Designing a minibinder for the Martelella head-tail adaptor protein

The target was the head-tail adaptor protein from Martelella.

Target sequence: MQALDPGAFSVRLELLSPVSVSDGQGGAEISYSLVERLWARLEPVSIGFDEEANGSVVRVTHEIWMRARSDLAPGMRLRMGSRNFAINGWRDPDETGRYTVCRTEEVGL

Starting minibinder sequence: NIEIYDEEIDEEVGGATKSMKGVKSIDEAKKALAKIGIKDLVQVPKEKYNGYGGANYFKTKDGKVYILDINDNKLYLRLIAQ

Predicted starting complex, target first:
């Protein structure tokens, strides 16, 4: 794959990590803490589905491209202002170590 | 007064991402940027840069190209070519 133009990463996003917080009643709520801001490319997916290892299917609404990183974990989100994207999975799209592509579902619509 | 902050350095293109809190429009951003010497920005087509959605690309007379991205009353500026 050819290297992408630096200008293709044109959207400023926030990478968020889940934090479990006690609700004061013996249970827990999830909140999110900022890991880092980054430049990304959002690509909407008209019809996209992932299959998890257990055979279930999750909806994918966007593929979100960024520079390669090694700190992604289950439960993380990407945030663009008031829009939130749950990260369903990620990959190195050309196996060169240059990029990470997150498969995401926009939530809170 | 809009203050401009340097964020991370982008070593591929040799510039820091800049941010401005409280910016509500491109025109406000241009006025603030002019005060630090980034002025005479002319919008250029996004298609040359494979831009997505409402991405805003600007060129200065000295040939530098910037992205301005506004989100939640904060503007981010990135140098992408020079």
């Amino acid at each position: 794959m050819q290297a992408l133009d630096p200008g293709a990463f044109s959207v400023r996003l926030e990478l968020l990590s889940p934090v479990s917080v006690s609700d004061g009643q013996g249970g827990a709520e999830i909140s999110y803490s900022l890991v880092e801001r980054l430049w990304a490319r959002l690509e909407p997916v008209s019809i996209g589905f992932d299959e998890e290892a257990n055979g279930s299917v999750v909806r994918v609404t966007h593929e979100i491209w960024m520079r390669a990183r090694s700190d992604l974990a289950p439960g993380m989100r990407l945030r663009m202002g008031s829009r939130n994207f749950a990260i369903n999975g990620w990959r190195d799209p050309d196996e060169t170590g240059r990029y990470t592509v997150c498969r995401t579902e926009e939530v809170g619509l | 007064n809009i203050e401009i902050y340097d964020e991370e350095i982008d070593e591929e293109v040799g510039g820091a991402t800049k941010s401005m809190k409280g910016v509500k429009s491109i025109d406000e951003a241009k006025k603030a940027l002019a005060k630090i010497g980034i002025k005479d920005l002319v919008q250029v087509p996004k298609e040359k840069y494979n831009g997505y959605g409402g991405a805003n690309y600007f060129k200065t007379k000295d040939g530098k190209v910037y992205i301005l991205d506004i989100n939640d009353n904060k503007l981010y500026l990135r140098l992408i070519a020079q």

All structures and binding effects described here were predicted by computer, and none was measured in a lab.

The first design introduced I67A into the starting binder, the initial baseline, and was predicted to be strongly deleterious. I67, on the binder's fourth strand, had rested against target G7 and S10. With alanine there, the binder had no reliable placement on the target. Such small target residues probably need a bulky partner to close the gap.

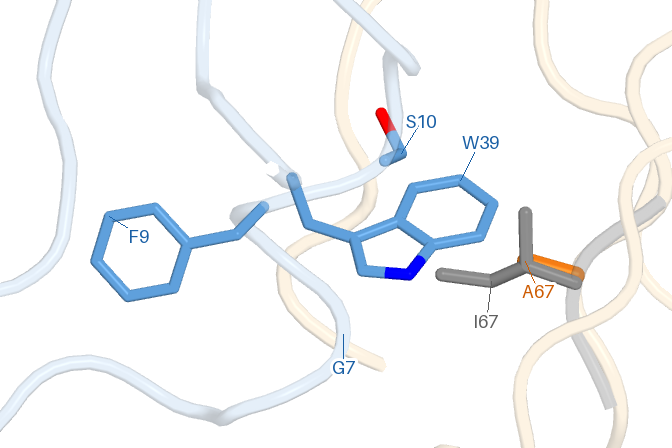
I67A near target G7, F9, S10 and W39, with the old side chain in gray, the new one in orange and target residues in blue. The close-ups each come from a single predicted structure, whose polar contacts are dashed; the text follows the consensus of the predictions, so the two can differ.

N71E, further along the same strand, was also predicted to be strongly deleterious. The asparagine had touched target M80 and hydrogen-bonded to the backbone of target G81, whereas the variant gave no dependable complex. Glutamate is longer, charged and unable to donate a hydrogen bond from its side chain, any of which could suit this uncharged patch poorly.

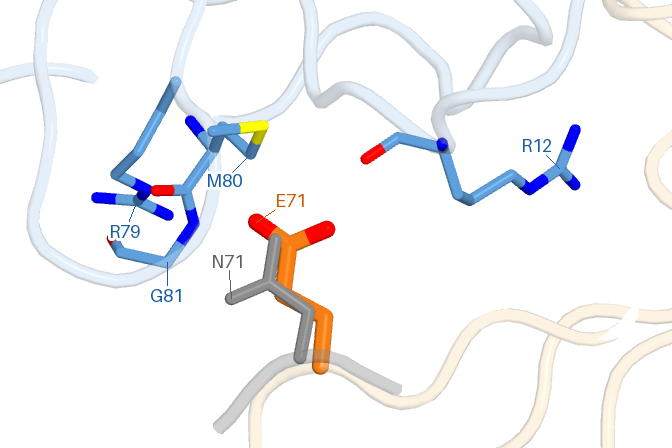
N71E beside target R12, R79, M80 and G81.

On the binder's fifth strand, R78D had a severely deleterious predicted effect. The arginine had hydrogen-bonded to the backbone of target P6 and F9 while lying against target W39. It also sat near the like charge of target R67, yet reversing its charge left the binding mode unresolved. Aspartate presumably lacked both the reach and the hydrogen-bond donors to replace it.

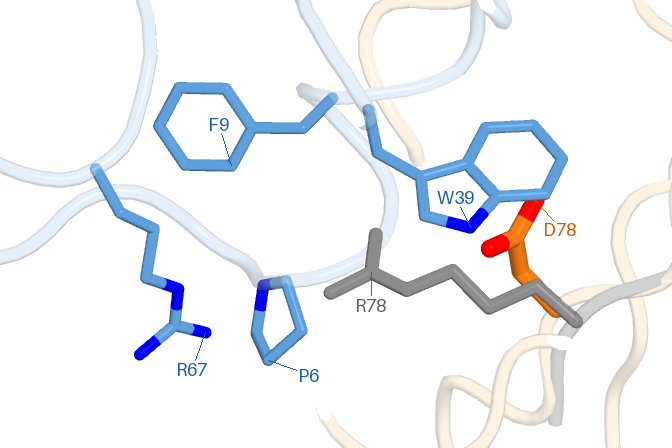
R78D among target P6, F9, W39 and R67.

The loop substitution V44I was predicted to be beneficial, and this design became the baseline. Neither valine nor isoleucine made a consistent contact with the target, so the interface did not explain the gain. The slightly larger side chain may have fitted better within the binder itself.

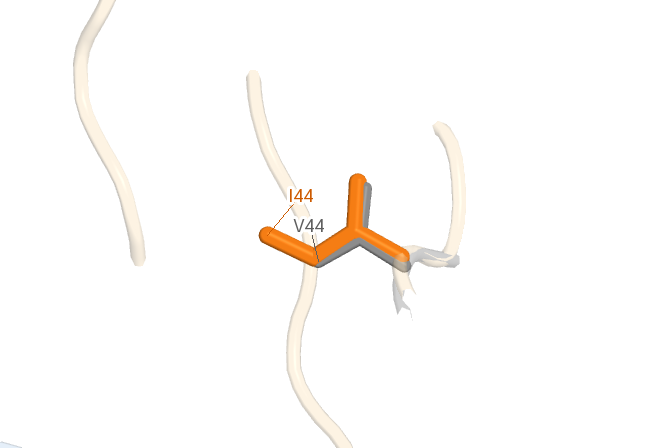
V44I, with no target residue close enough to show.

With I44 carried forward, the next design added N50Y, which was predicted to be highly deleterious. N50, in a binder loop, had formed a backbone hydrogen bond with target R41. Tyrosine has the same backbone atoms, but no clear bound arrangement emerged. Its ring may have crowded the site or altered the loop's shape.

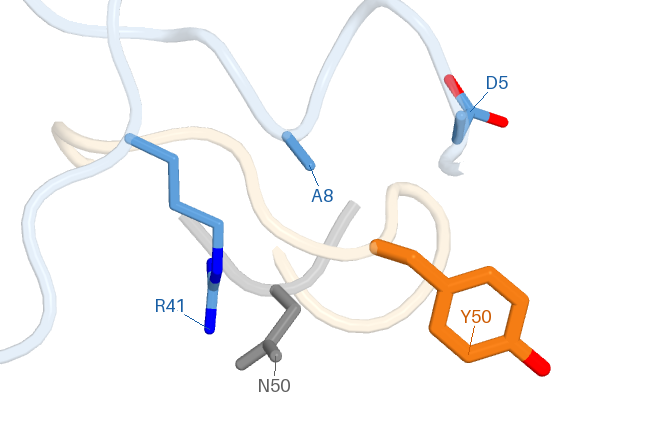
N50Y near target D5, A8 and R41.

E12D shortened an acidic loop residue by one carbon, and the prediction was strongly deleterious. The glutamate had touched target P6 and formed a salt bridge with target R67. Aspartate kept the bridge and leaned on R67 instead of P6. Elsewhere, binder Y52 gained contact with target R41 and E43, and binder I67 with target W39. Losing P6 may have mattered, but the contacts did not readily explain so large a drop.

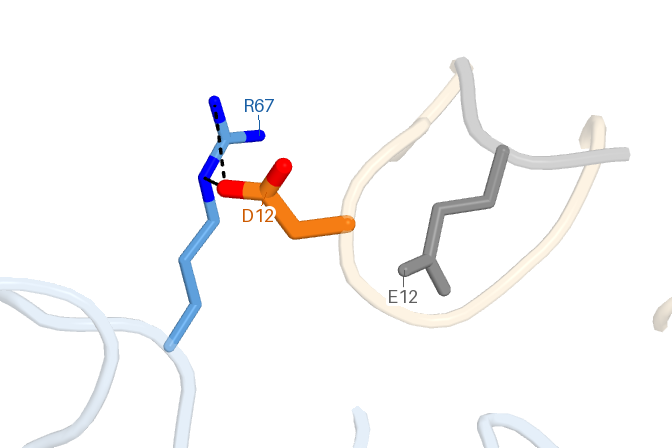
E12D next to target R67.

The same shortening one position earlier, E11D, was likewise predicted to be strongly deleterious. Binder E11 had no lasting target contact, yet the variant could not be placed with confidence. No lost interaction accounted for this, although aspartate's different backbone preferences could have disturbed the loop.

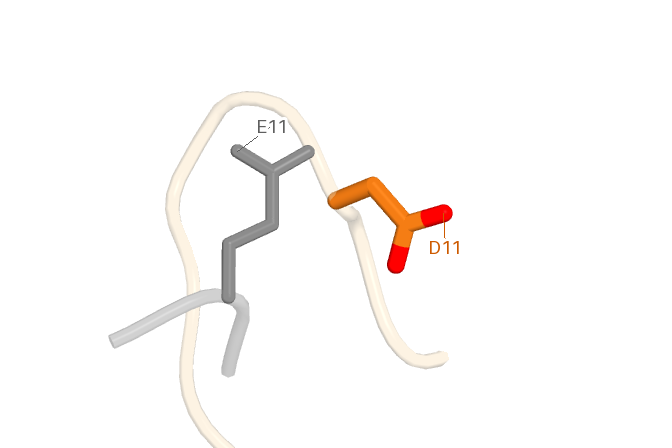
E11D, with no target residue within drawing range.

V13L, in the same loop, was predicted to be beneficial and joined V44I in the baseline. Valine had made no persistent contact, while leucine settled against target F9 and R67. Its extra length probably let it reach the aromatic ring and the hydrocarbon stretch of the arginine, both good partners for a nonpolar side chain.

Other contacts shifted too. Binder D10 met target R67, binder Y52 gained a backbone hydrogen bond with target S10, and binder I67 traded target G7 for W39. The hydrogen bonds linking binder N50 to target R41 and binder D72 to the backbone of target S82 disappeared.

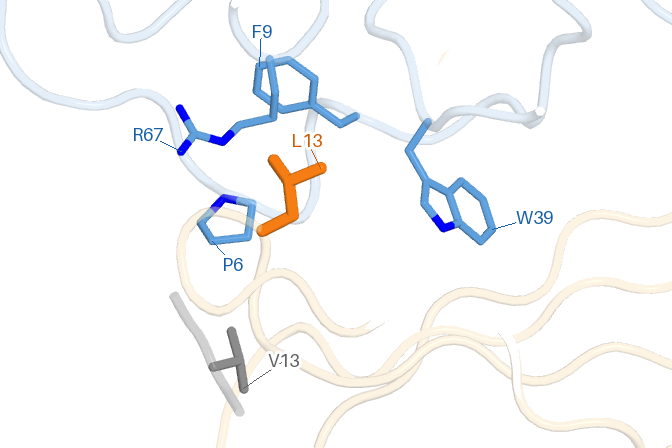
V13L among target P6, F9, W39 and R67.

Against this new baseline, D69S was predicted to be severely deleterious. D69, on the binder's fourth strand, had hydrogen-bonded to the backbone of target R12 and pressed against target W39. The variant bound in a different arrangement, with the serine touching target P74. This suggested that the aspartate helped hold the binder in register, accepting a hydrogen bond that the shorter serine could not maintain.

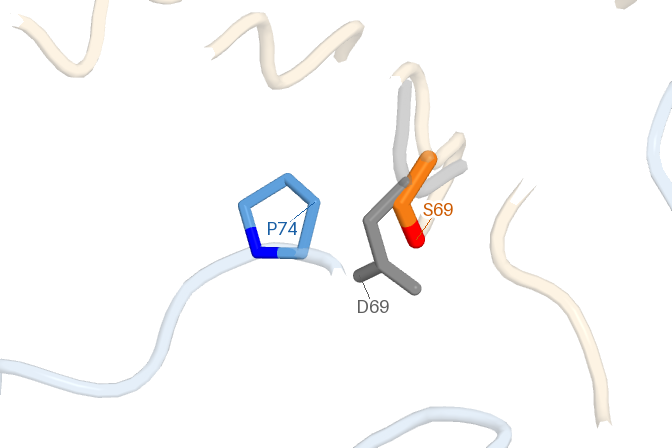
D69S with target P74.

N71K placed a positive charge on the fourth strand, with a strongly deleterious predicted result. In this baseline the asparagine only grazed target M80 and G81, but the lysine variant still found no convincing position. Since glutamate had also fared badly, the sign of the charge was unlikely to be the issue. The site seemed to prefer a compact, neutral side chain.

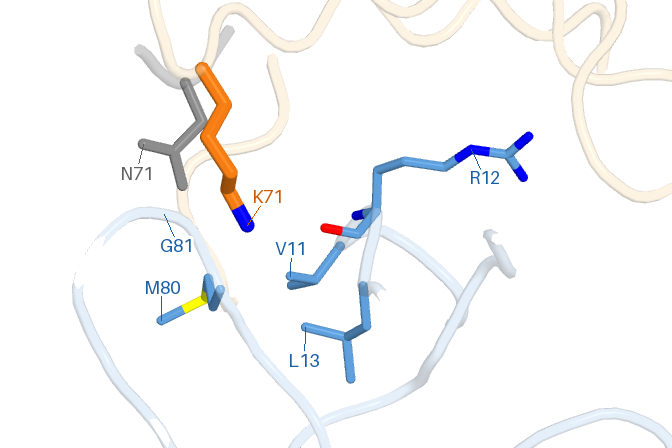
N71K beside target V11, R12, L13, M80 and G81.

Next came R78E, predicted to be highly deleterious. The binder's arginine had retained its hydrogen bonds to the backbone of target P6 and F9 and its contact with target W39, and without it the complex was poorly defined. Glutamate reaches further than aspartate, but neither acid can donate to backbone carbonyls, a likely reason for both results.

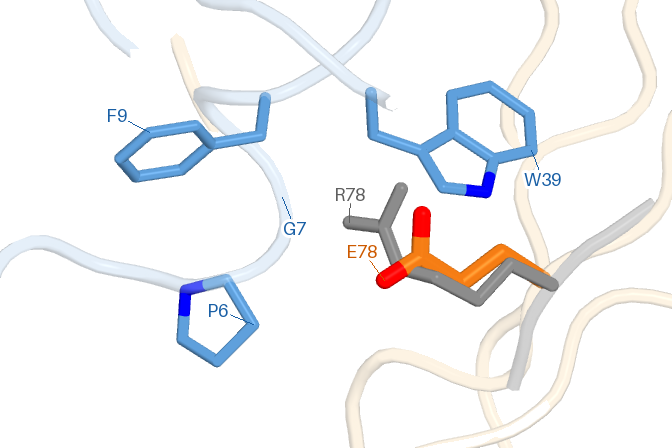
R78E among target P6, G7, F9 and W39.

On the binder's second strand, T17W was predicted to be strongly deleterious. Threonine had both nestled against target W39 and hydrogen-bonded to it. The tryptophan variant yielded no trustworthy complex. Although two aromatic rings can stack well, there was probably too little room here, and the threonine hydroxyl was lost as well.

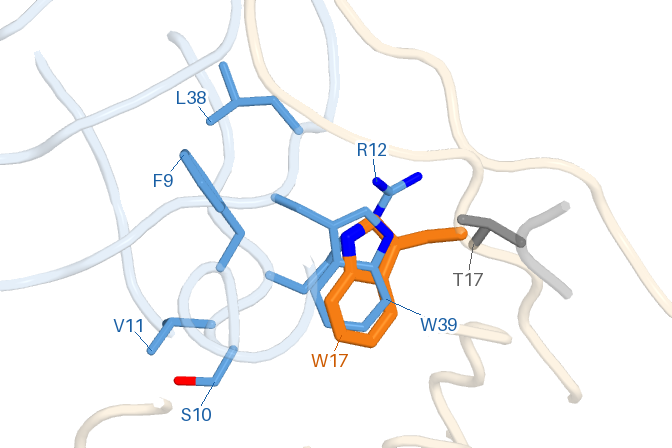
T17W near target F9, S10, V11, R12, L38 and W39.

The prediction for K24T was neutral, and the baseline kept its lysine. Neither residue at this binder loop position engaged the target consistently, which fitted its apparent indifference to the change in size and charge.

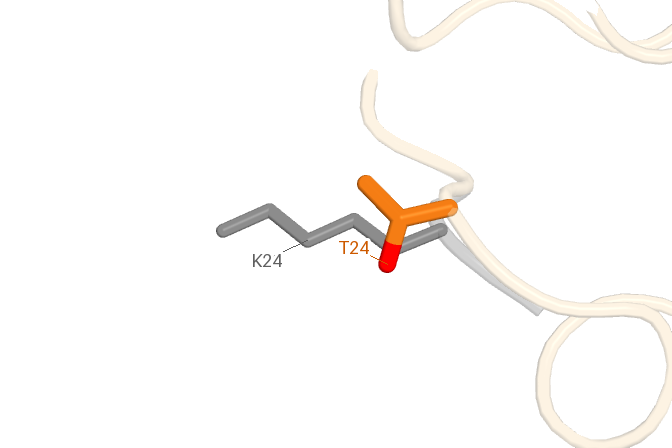
K24T, with no target residue near enough to draw.

I67A was then tried on the baseline containing I44 and L13, and was again predicted to be strongly deleterious. Here the isoleucine had lain against target S10 and W39, and trimming it once more left the binder's placement uncertain. The added contacts from binder L13 apparently could not make up for the missing bulk.

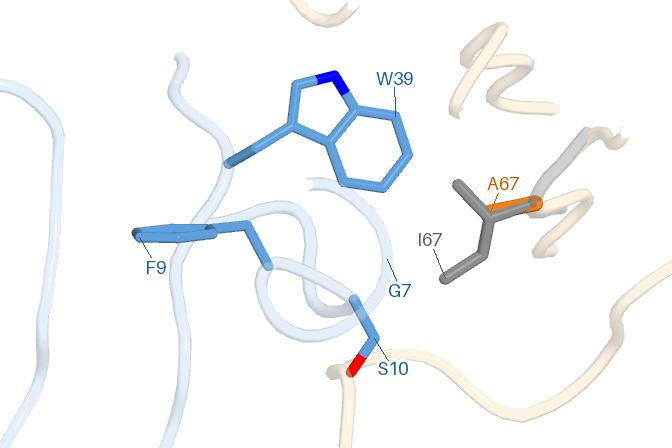
I67A alongside target G7, F9, S10 and W39.

For the loop substitution G51L, the predicted effect was severely deleterious. The glycine had only brushed target S10, and with leucine no binding mode could be assigned reliably. Glycine allows close approaches and backbone angles that other residues resist, so leucine may have collided with the target or strained the loop.

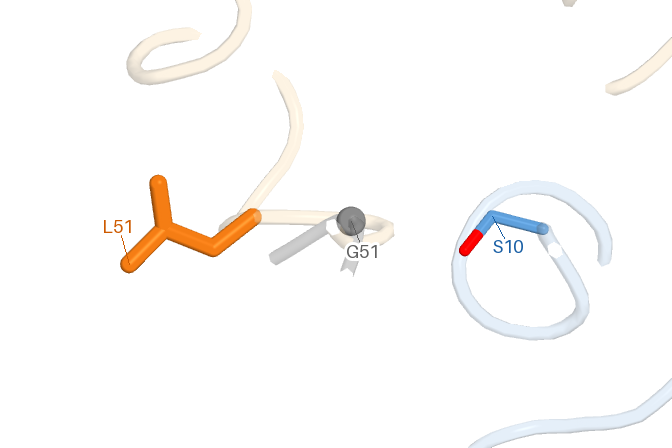
G51L next to target S10.

L13S was predicted to be deleterious, so leucine stayed. The binder's serine made no stable contact where leucine had met target F9 and R67. Binder D10, Y52 and I80 also lost their respective interactions with target R67, S10 and P6. In exchange, binder E7 and E12 formed salt bridges with target R12 and R67, and binder N50 recovered its backbone hydrogen bond with target R41. These polar gains apparently fell short. Both valine and serine ranked below leucine, suggesting that the position rewarded a nonpolar side chain with enough reach.

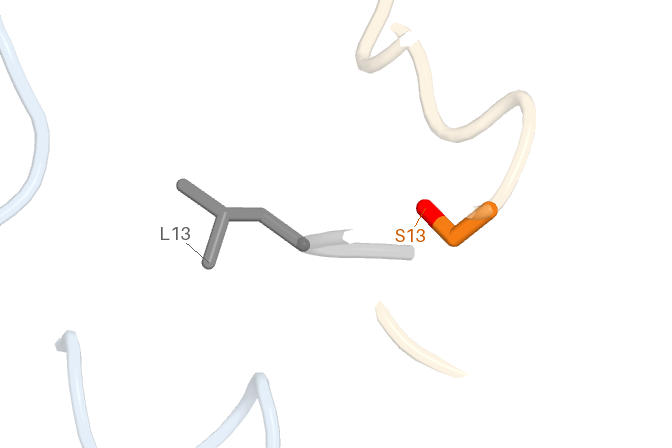
L13S, with no target residue close enough to include.

The best design overall carried V44I+V13L and was predicted to be far better than the starting binder.

Final sequence: NIEIYDEEIDEELGGATKSMKGVKSIDEAKKALAKIGIKDLVQIPKEKYNGYGGANYFKTKDGKVYILDINDNKLYLRLIAQ

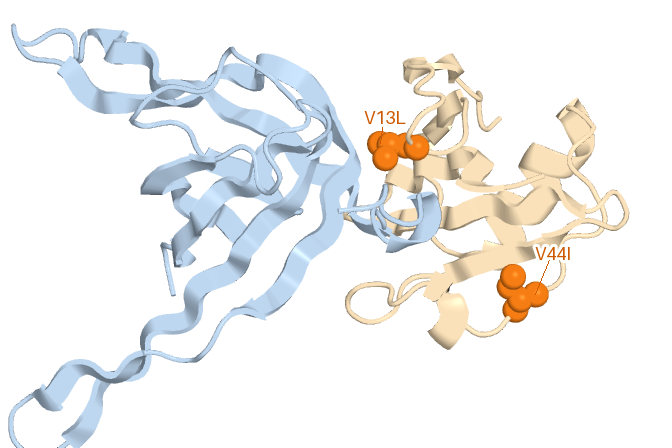
The final complex, with the target in pale blue, the binder in pale orange and the side chains from V13L and V44I as orange spheres.

Taken together, the predictions favored a binder that surrounded target W39 and hydrogen-bonded to the nearby target backbone. On the binder, that meant a small hydroxyl side chain at T17, nonpolar bulk at I67, an acceptor at D69 and a long donor at R78. Leucine at binder position 13 extended the interface to target F9 and R67, while isoleucine at 44 was favored without steady target contact.

Several unvaried binder positions also lined the modelled interface, though their importance went untested. Y49, Y57 and I80 gathered around target G7, Y52 lay against target V11, L42, P44 and M80, and Y76 covered target R12, R37 and W39. The binder's acidic E8 and D10 paired with target R12 and R67.

The predictions disfavored shrinking binder positions 13, 67 or 69, placing an acid at 78, putting a long charged residue at 71, or adding bulk at 17, 50 or 51. They also favored glutamate over aspartate at 11 and 12, where keeping the charge alone was not enough.